# Nanobody substitutions against an ASCH domain

The target is an ASCH domain from Neisseriaceae.

Target sequence: MKLRPILFSTPMVQAILRGQKTQTRRIVKPQPTGGLRTSPFTQTGYEDKHGYPLKPCPYGYEGDQLWVRETYTKTENGILYKADNPRIEGIKWKSPIFMPRQYSRIILNIKEIRVQRLEQISRDDAHDEGFNCRADFFALFHKLNPDAPENPFVWVIHFN

Starting nanobody, numbered sequentially along the chain: QVQLVESGGGLVQPGGSLRLSCAASRSISSKYIVGWYRQAPGKERESVASHGSDGTTKYADSVKGRFTISRDNAKNTVYLQMNSLKPEDTAVYYCTTLLSSEFRISWGQGTQVTVSS

All structures and binding effects described here are computed, not measured.

## CDR1, CDR3 and the target around Thr38

The first candidate, F103Y/I105S in CDR3, leaves predicted binding about the same. Tyr103 still touches the target's Leu36 and Tyr46, reaches Leu54, Arg114, Val115 and Trp155, and moves its backbone hydrogen bond from Tyr46 to Val115. Meanwhile, Ser105 gives up most of the isoleucine's packing on the target's Gly45 and Tyr46, and the binder's Leu98 and Ser100 lose contact with Thr38. Gains and losses may cancel, and the starting design remains the reference.

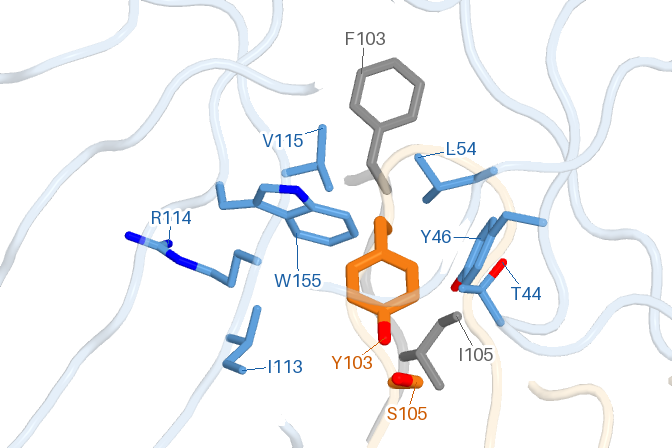
F103Y/I105S near the target's Tyr46, Arg114, Val115 and Trp155, with old side chains gray, new ones orange and target residues blue. Each close-up shows one of several predicted models, with close polar atoms joined by dashes; the text goes by what most predictions agree on, which may be fewer bonds.

With I33D in CDR1, the modelled interface improves. Aspartate rests against the target's Pro40 just as isoleucine did, so a large hydrophobic group seems unnecessary there. The new contacts arise in CDR3, where Leu98 meets the target's Gly45 and Phe103 meets Phe153, suggesting an indirect effect on how the loop sits. This candidate becomes the reference.

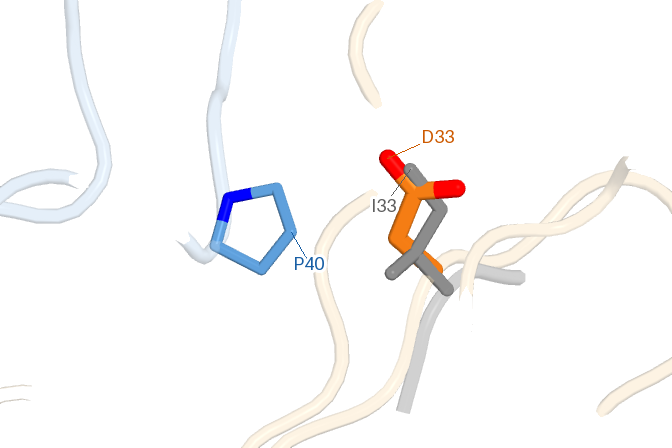
I33D beside the target's Pro40.

V34S/S100I, spanning CDR1 and CDR3, is computed to be strongly unfavorable and is dropped. Binder position 34 only grazes the target's Pro40, before and after. Ile100 loses the serine's hydrogen bonds with Thr38, and the binder's Phe103 leaves Phe153. Valine 34 may also support the nanobody's own fold, so the cost cannot be assigned to either substitution.

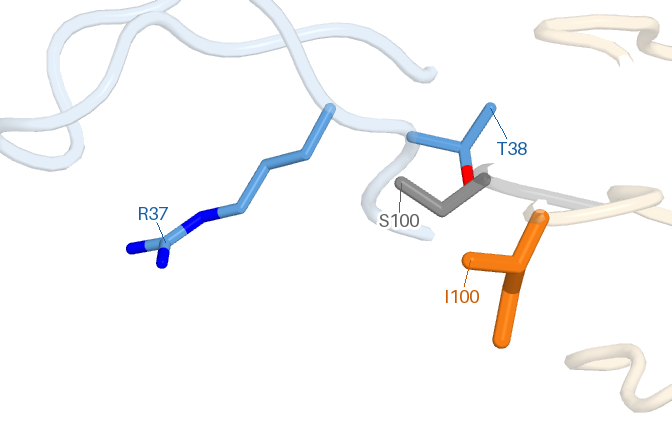
S100I with the target's Arg37 and Thr38.

Predicted binding is also far weaker for K58M/L99D, in CDR2 and CDR3. In the reference, Lys58 lies against the target's Phe41 and Leu99 merely brushes Thr38. Removing a positive charge while adding a negative one could be disruptive, but the candidate has no reliable pose from which to read a cause. It is discarded.

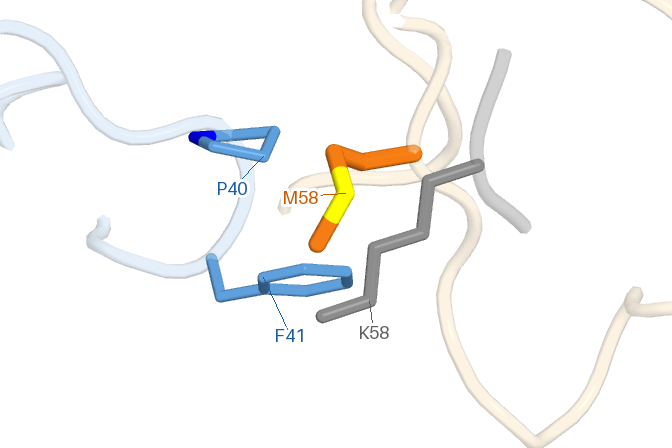
K58M near the target's Pro40 and Phe41.

On its own, S100Q in CDR3 makes no appreciable difference to the modelled interface. Glutamine, polar like serine, still hydrogen-bonds to the target's Thr38 and is long enough to touch Arg37, while the binder's Asp33 slips off Pro40. The position evidently has room for a longer side chain, but the reference keeps serine.

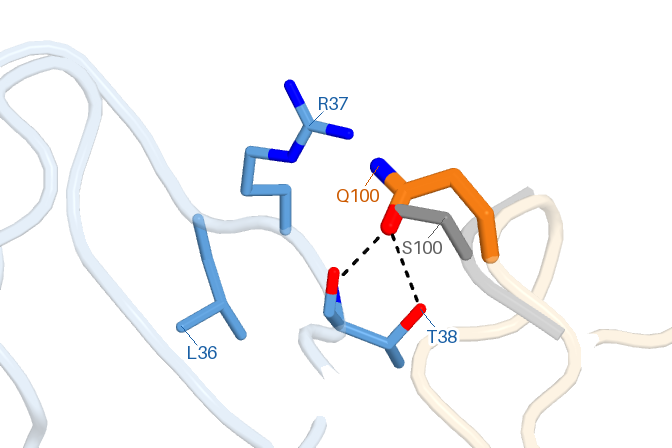
S100Q alongside the target's Leu36, Arg37 and Thr38.

## CDR3 against Leu36 and Tyr46

F103L is expected to enhance affinity. Leucine preserves the packing on the target's Leu36 and the backbone hydrogen bond to Tyr46, and trades the ring's contact with Phe153 for one with Arg37. A smaller, nonaromatic hydrophobic group may fit this strand surface more comfortably. Leu103 joins Asp33 in the reference.

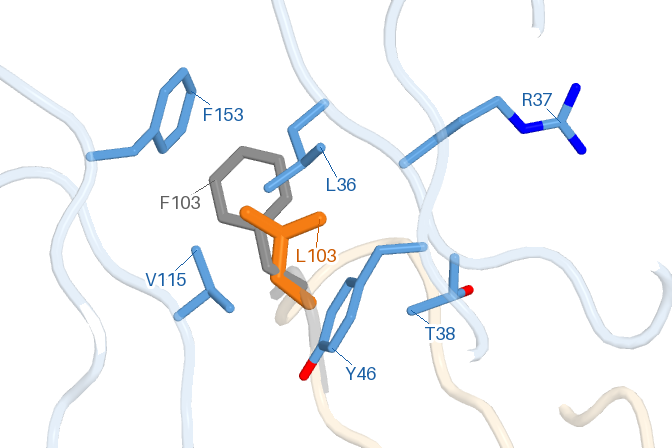
F103L among the target's Leu36, Arg37, Tyr46 and Phe153.

Next comes L99S/I105V, both in CDR3, and predicted binding is stronger. Ser99 has as little contact with the target's Thr38 as leucine had. Val105 retains the packing on Gly45 and Tyr46 and adds a backbone hydrogen bond to Tyr46, against which the binder's Leu103 now also packs. The shorter valine may let the backbone come closer, although neither substitution is tested alone. Both are carried forward.

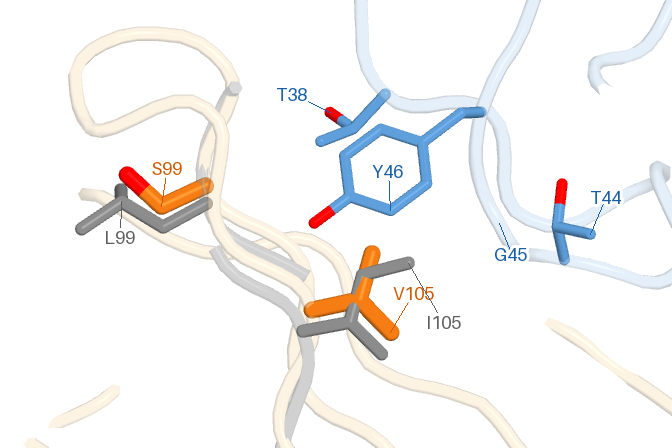
L99S/I105V with the target's Thr38, Gly45 and Tyr46.

Under L103Y, the modelled interface deteriorates. Tyrosine keeps the contact with the target's Leu36 and the backbone bond to Tyr46, but packs toward Val115 and Phe153 instead of Arg37 and Tyr46. The binder's Trp107 also loses the target's Glu62. As with phenylalanine, a ring reaching Phe153 appears less useful than leucine's fit, so leucine stays.

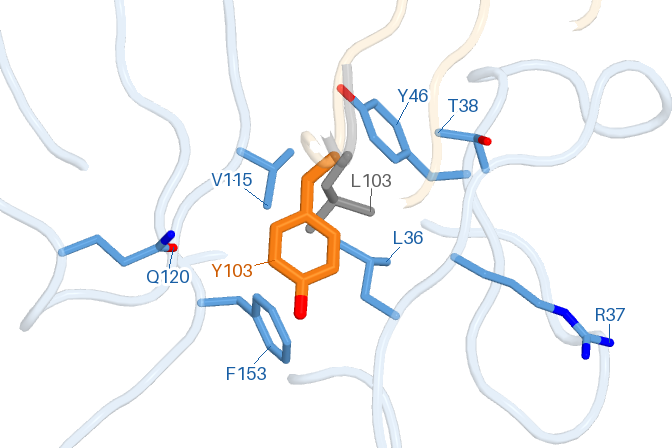
L103Y amid the target's Leu36, Tyr46, Val115 and Phe153.

The CDR3 pair E102W/V105D is expected to reduce affinity sharply and is not kept. In the reference, the backbone of Glu102 hydrogen-bonds to the target's Arg114, and Val105 covers Gly45 and Tyr46. Placing a charge on that packing surface could be costly, as could the bulk of tryptophan. With no dependable pose, both explanations remain conjecture.

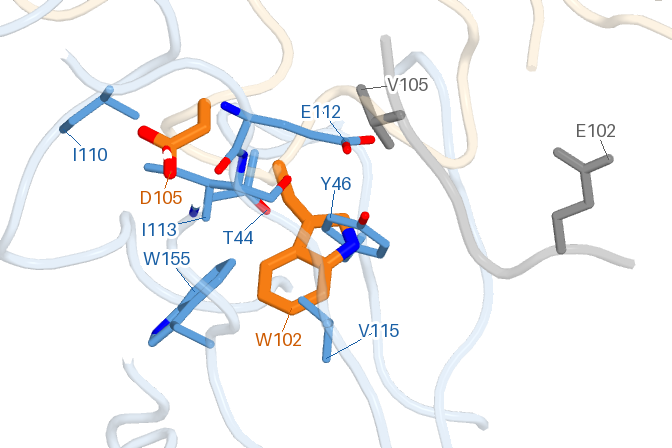
E102W/V105D laid onto the earlier design's pose, near the target's Tyr46, Glu112, Val115 and Trp155.

## The Phe41 loop and the length of CDR3

K58R in CDR2 is computed to be roughly neutral. Arginine lies against the target's Phe41 as lysine does, offering a similarly long, positively charged side chain to the ring. The binder's Trp107 loses its contact with Glu62 at no evident cost. The reference retains lysine.

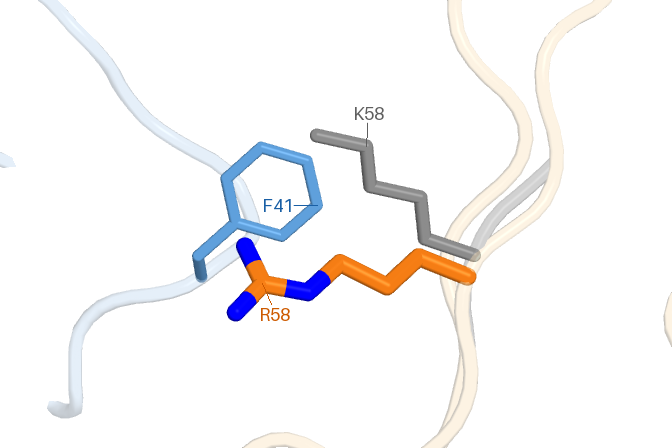
K58R next to the target's Phe41.

For S99G/L103V in CDR3, predicted binding is much weaker. Gly99 makes no stable contact, and Val103 still touches the target's Leu36 and Tyr46 but loses Arg37 and the backbone bond to Tyr46. The binder's Ser100 and Glu102 also lose their hydrogen bonds to Thr38 and Arg114. Glycine may loosen the loop, valine may be too short, or both. Neither is adopted.

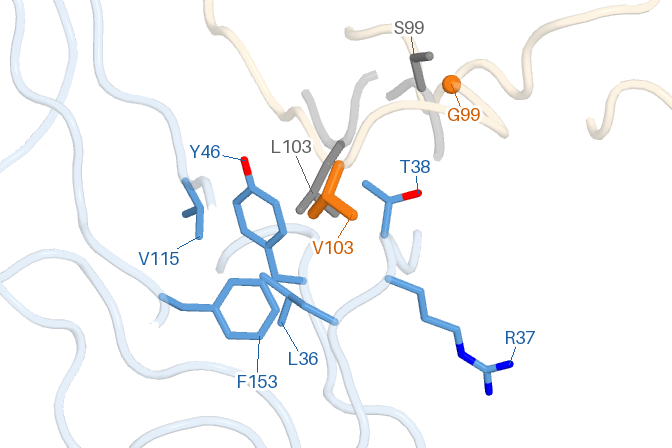
S99G/L103V near the target's Leu36, Arg37, Thr38 and Tyr46.

S100K in CDR3 leaves expected affinity essentially unchanged, even though lysine gives up the serine's hydrogen bonds and only skims the target's Thr38. Those bonds therefore look dispensable, and their loss alone is unlikely to explain the earlier V34S/S100I result. The reference is unaltered.

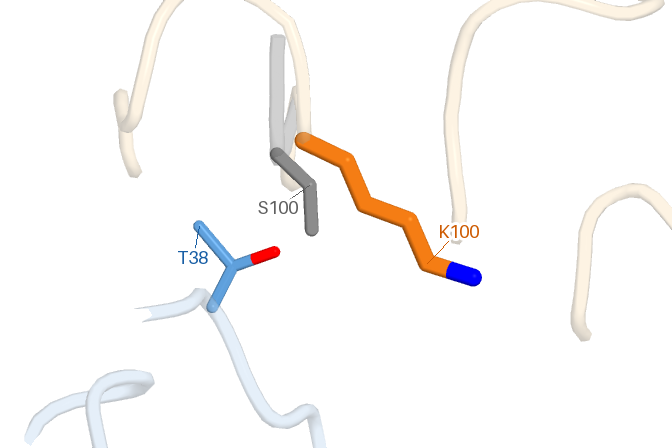
S100K beside the target's Thr38.

R104W, also in CDR3, is computed to be unfavorable. Arg104 forms a salt bridge with the target's Glu112 while packing against the like-charged Arg114. Tryptophan keeps the packing and removes the repulsion, but forfeits the salt bridge, and the binder's Glu102 loses its backbone bond to Arg114. The polar interactions seem worth more than the relief, so arginine is retained.

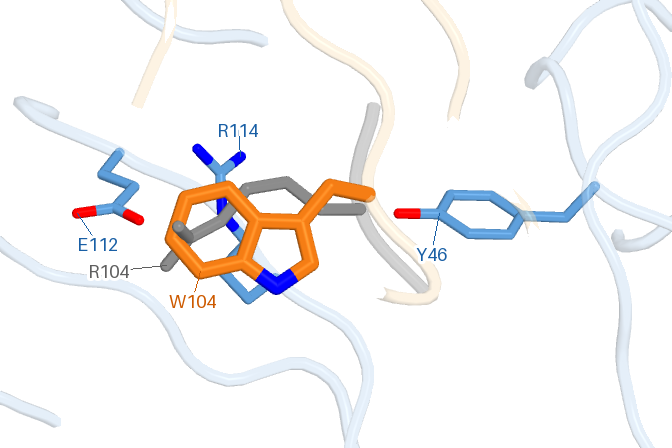
R104W with the target's Tyr46, Glu112 and Arg114.

The modelled interface is neither better nor worse with S50M in CDR2. Methionine packs on the target's Pro40 and Phe41, both of which serine already reaches. In CDR3, Leu98 loses the target's Gly45 and Ser100 loses its bonds to Thr38. The added hydrophobic bulk brings no net gain and is not carried forward.

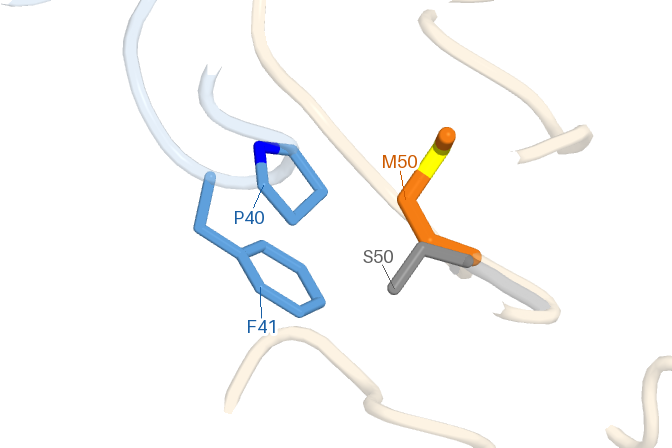
S50M against the target's Pro40 and Phe41.

With E102Y/S106I in CDR3, the modelled interface deteriorates severely. Before the change, Glu102 bonds through its backbone to the target's Arg114, and Ser106 scarcely meets Glu62. Afterward there is no trustworthy pose to explain the loss. This candidate shares an aromatic residue at binder position 102 with E102W/V105D, which is suggestive, but each carries a second substitution. The reference stands.

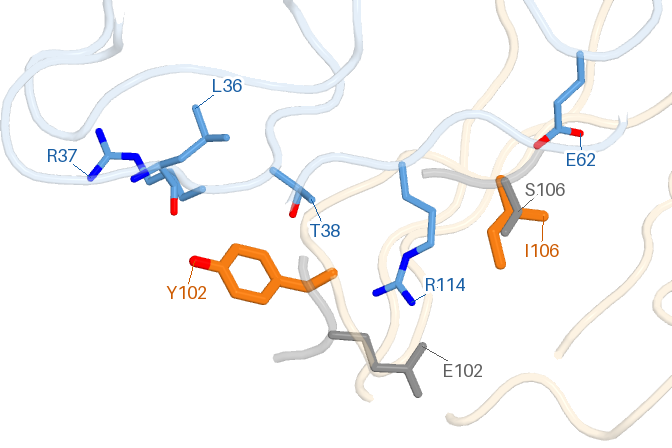
E102Y/S106I laid onto the earlier design's pose, near the target's Arg37, Glu62 and Arg114.

S106K in CDR3 has no clear effect on predicted binding. Lysine turns the serine's glancing contact with the target's Glu62 into a salt bridge, while the neighboring framework residue Trp107 stops packing on that glutamate. The new charge pair may simply replace one modest interaction with another, and it is not adopted.

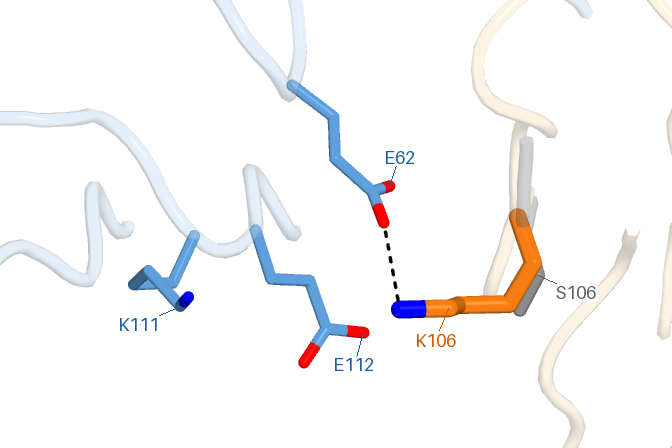
S106K with the target's Glu62, Lys111 and Glu112.

## The whole interface

The best design carries I33D/L99S/F103L/I105V. Its predicted binding is much stronger than that of the starting nanobody, and its interface is modelled with confidence.

Final sequence: QVQLVESGGGLVQPGGSLRLSCAASRSISSKYDVGWYRQAPGKERESVASHGSDGTTKYADSVKGRFTISRDNAKNTVYLQMNSLKPEDTAVYYCTTLSSSELRVSWGQGTQVTVSS

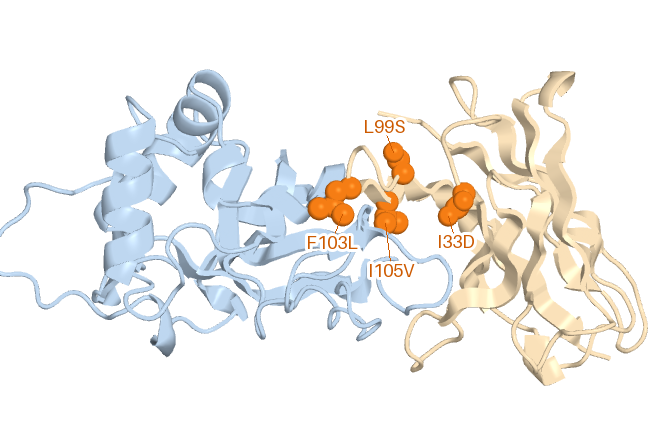
The final complex, with the target pale blue, the binder pale orange and side chains that differ from the start shown as orange spheres.

## What the predictions favor against this target

The predictions favor moderately sized aliphatic side chains in CDR3, together with backbone hydrogen bonds to the target's Tyr46. Binder Leu103 covers the target's Leu36, Arg37 and Tyr46, Val105 covers Gly45 and Tyr46, and Leu98 lies along Thr38 to Pro40. Binder position 104 favors arginine, paired with the target's Glu112, and Glu102 adds a backbone bond to Arg114.

The framework provides the other part of the interface, though its contacts are not varied here. The binder's Tyr37 and Ser47 hydrogen-bond to the backbone of the target's Pro40 loop, Glu44 bonds to Gln43, and Arg45 and Trp107 pack on Tyr61.

Elsewhere on the binder, aspartate is favored over isoleucine at 33, and serine suits 99 in combination with Val105. There is latitude for serine, glutamine or lysine at 100, serine or methionine at 50, lysine or arginine at 58, and serine or lysine at 106.

The models argue against aromatic rings at binder position 103 and tryptophan at 104. Aromatics at 102, aspartate at 99 or 105, and Gly99 with Val103 also warrant caution, as do Ser34, Met58, Ile100 and Ile106, although all of these are tested only in pairs. Overall, the predictions favor a close CDR3 fit that preserves the Glu112 salt bridge over added bulk.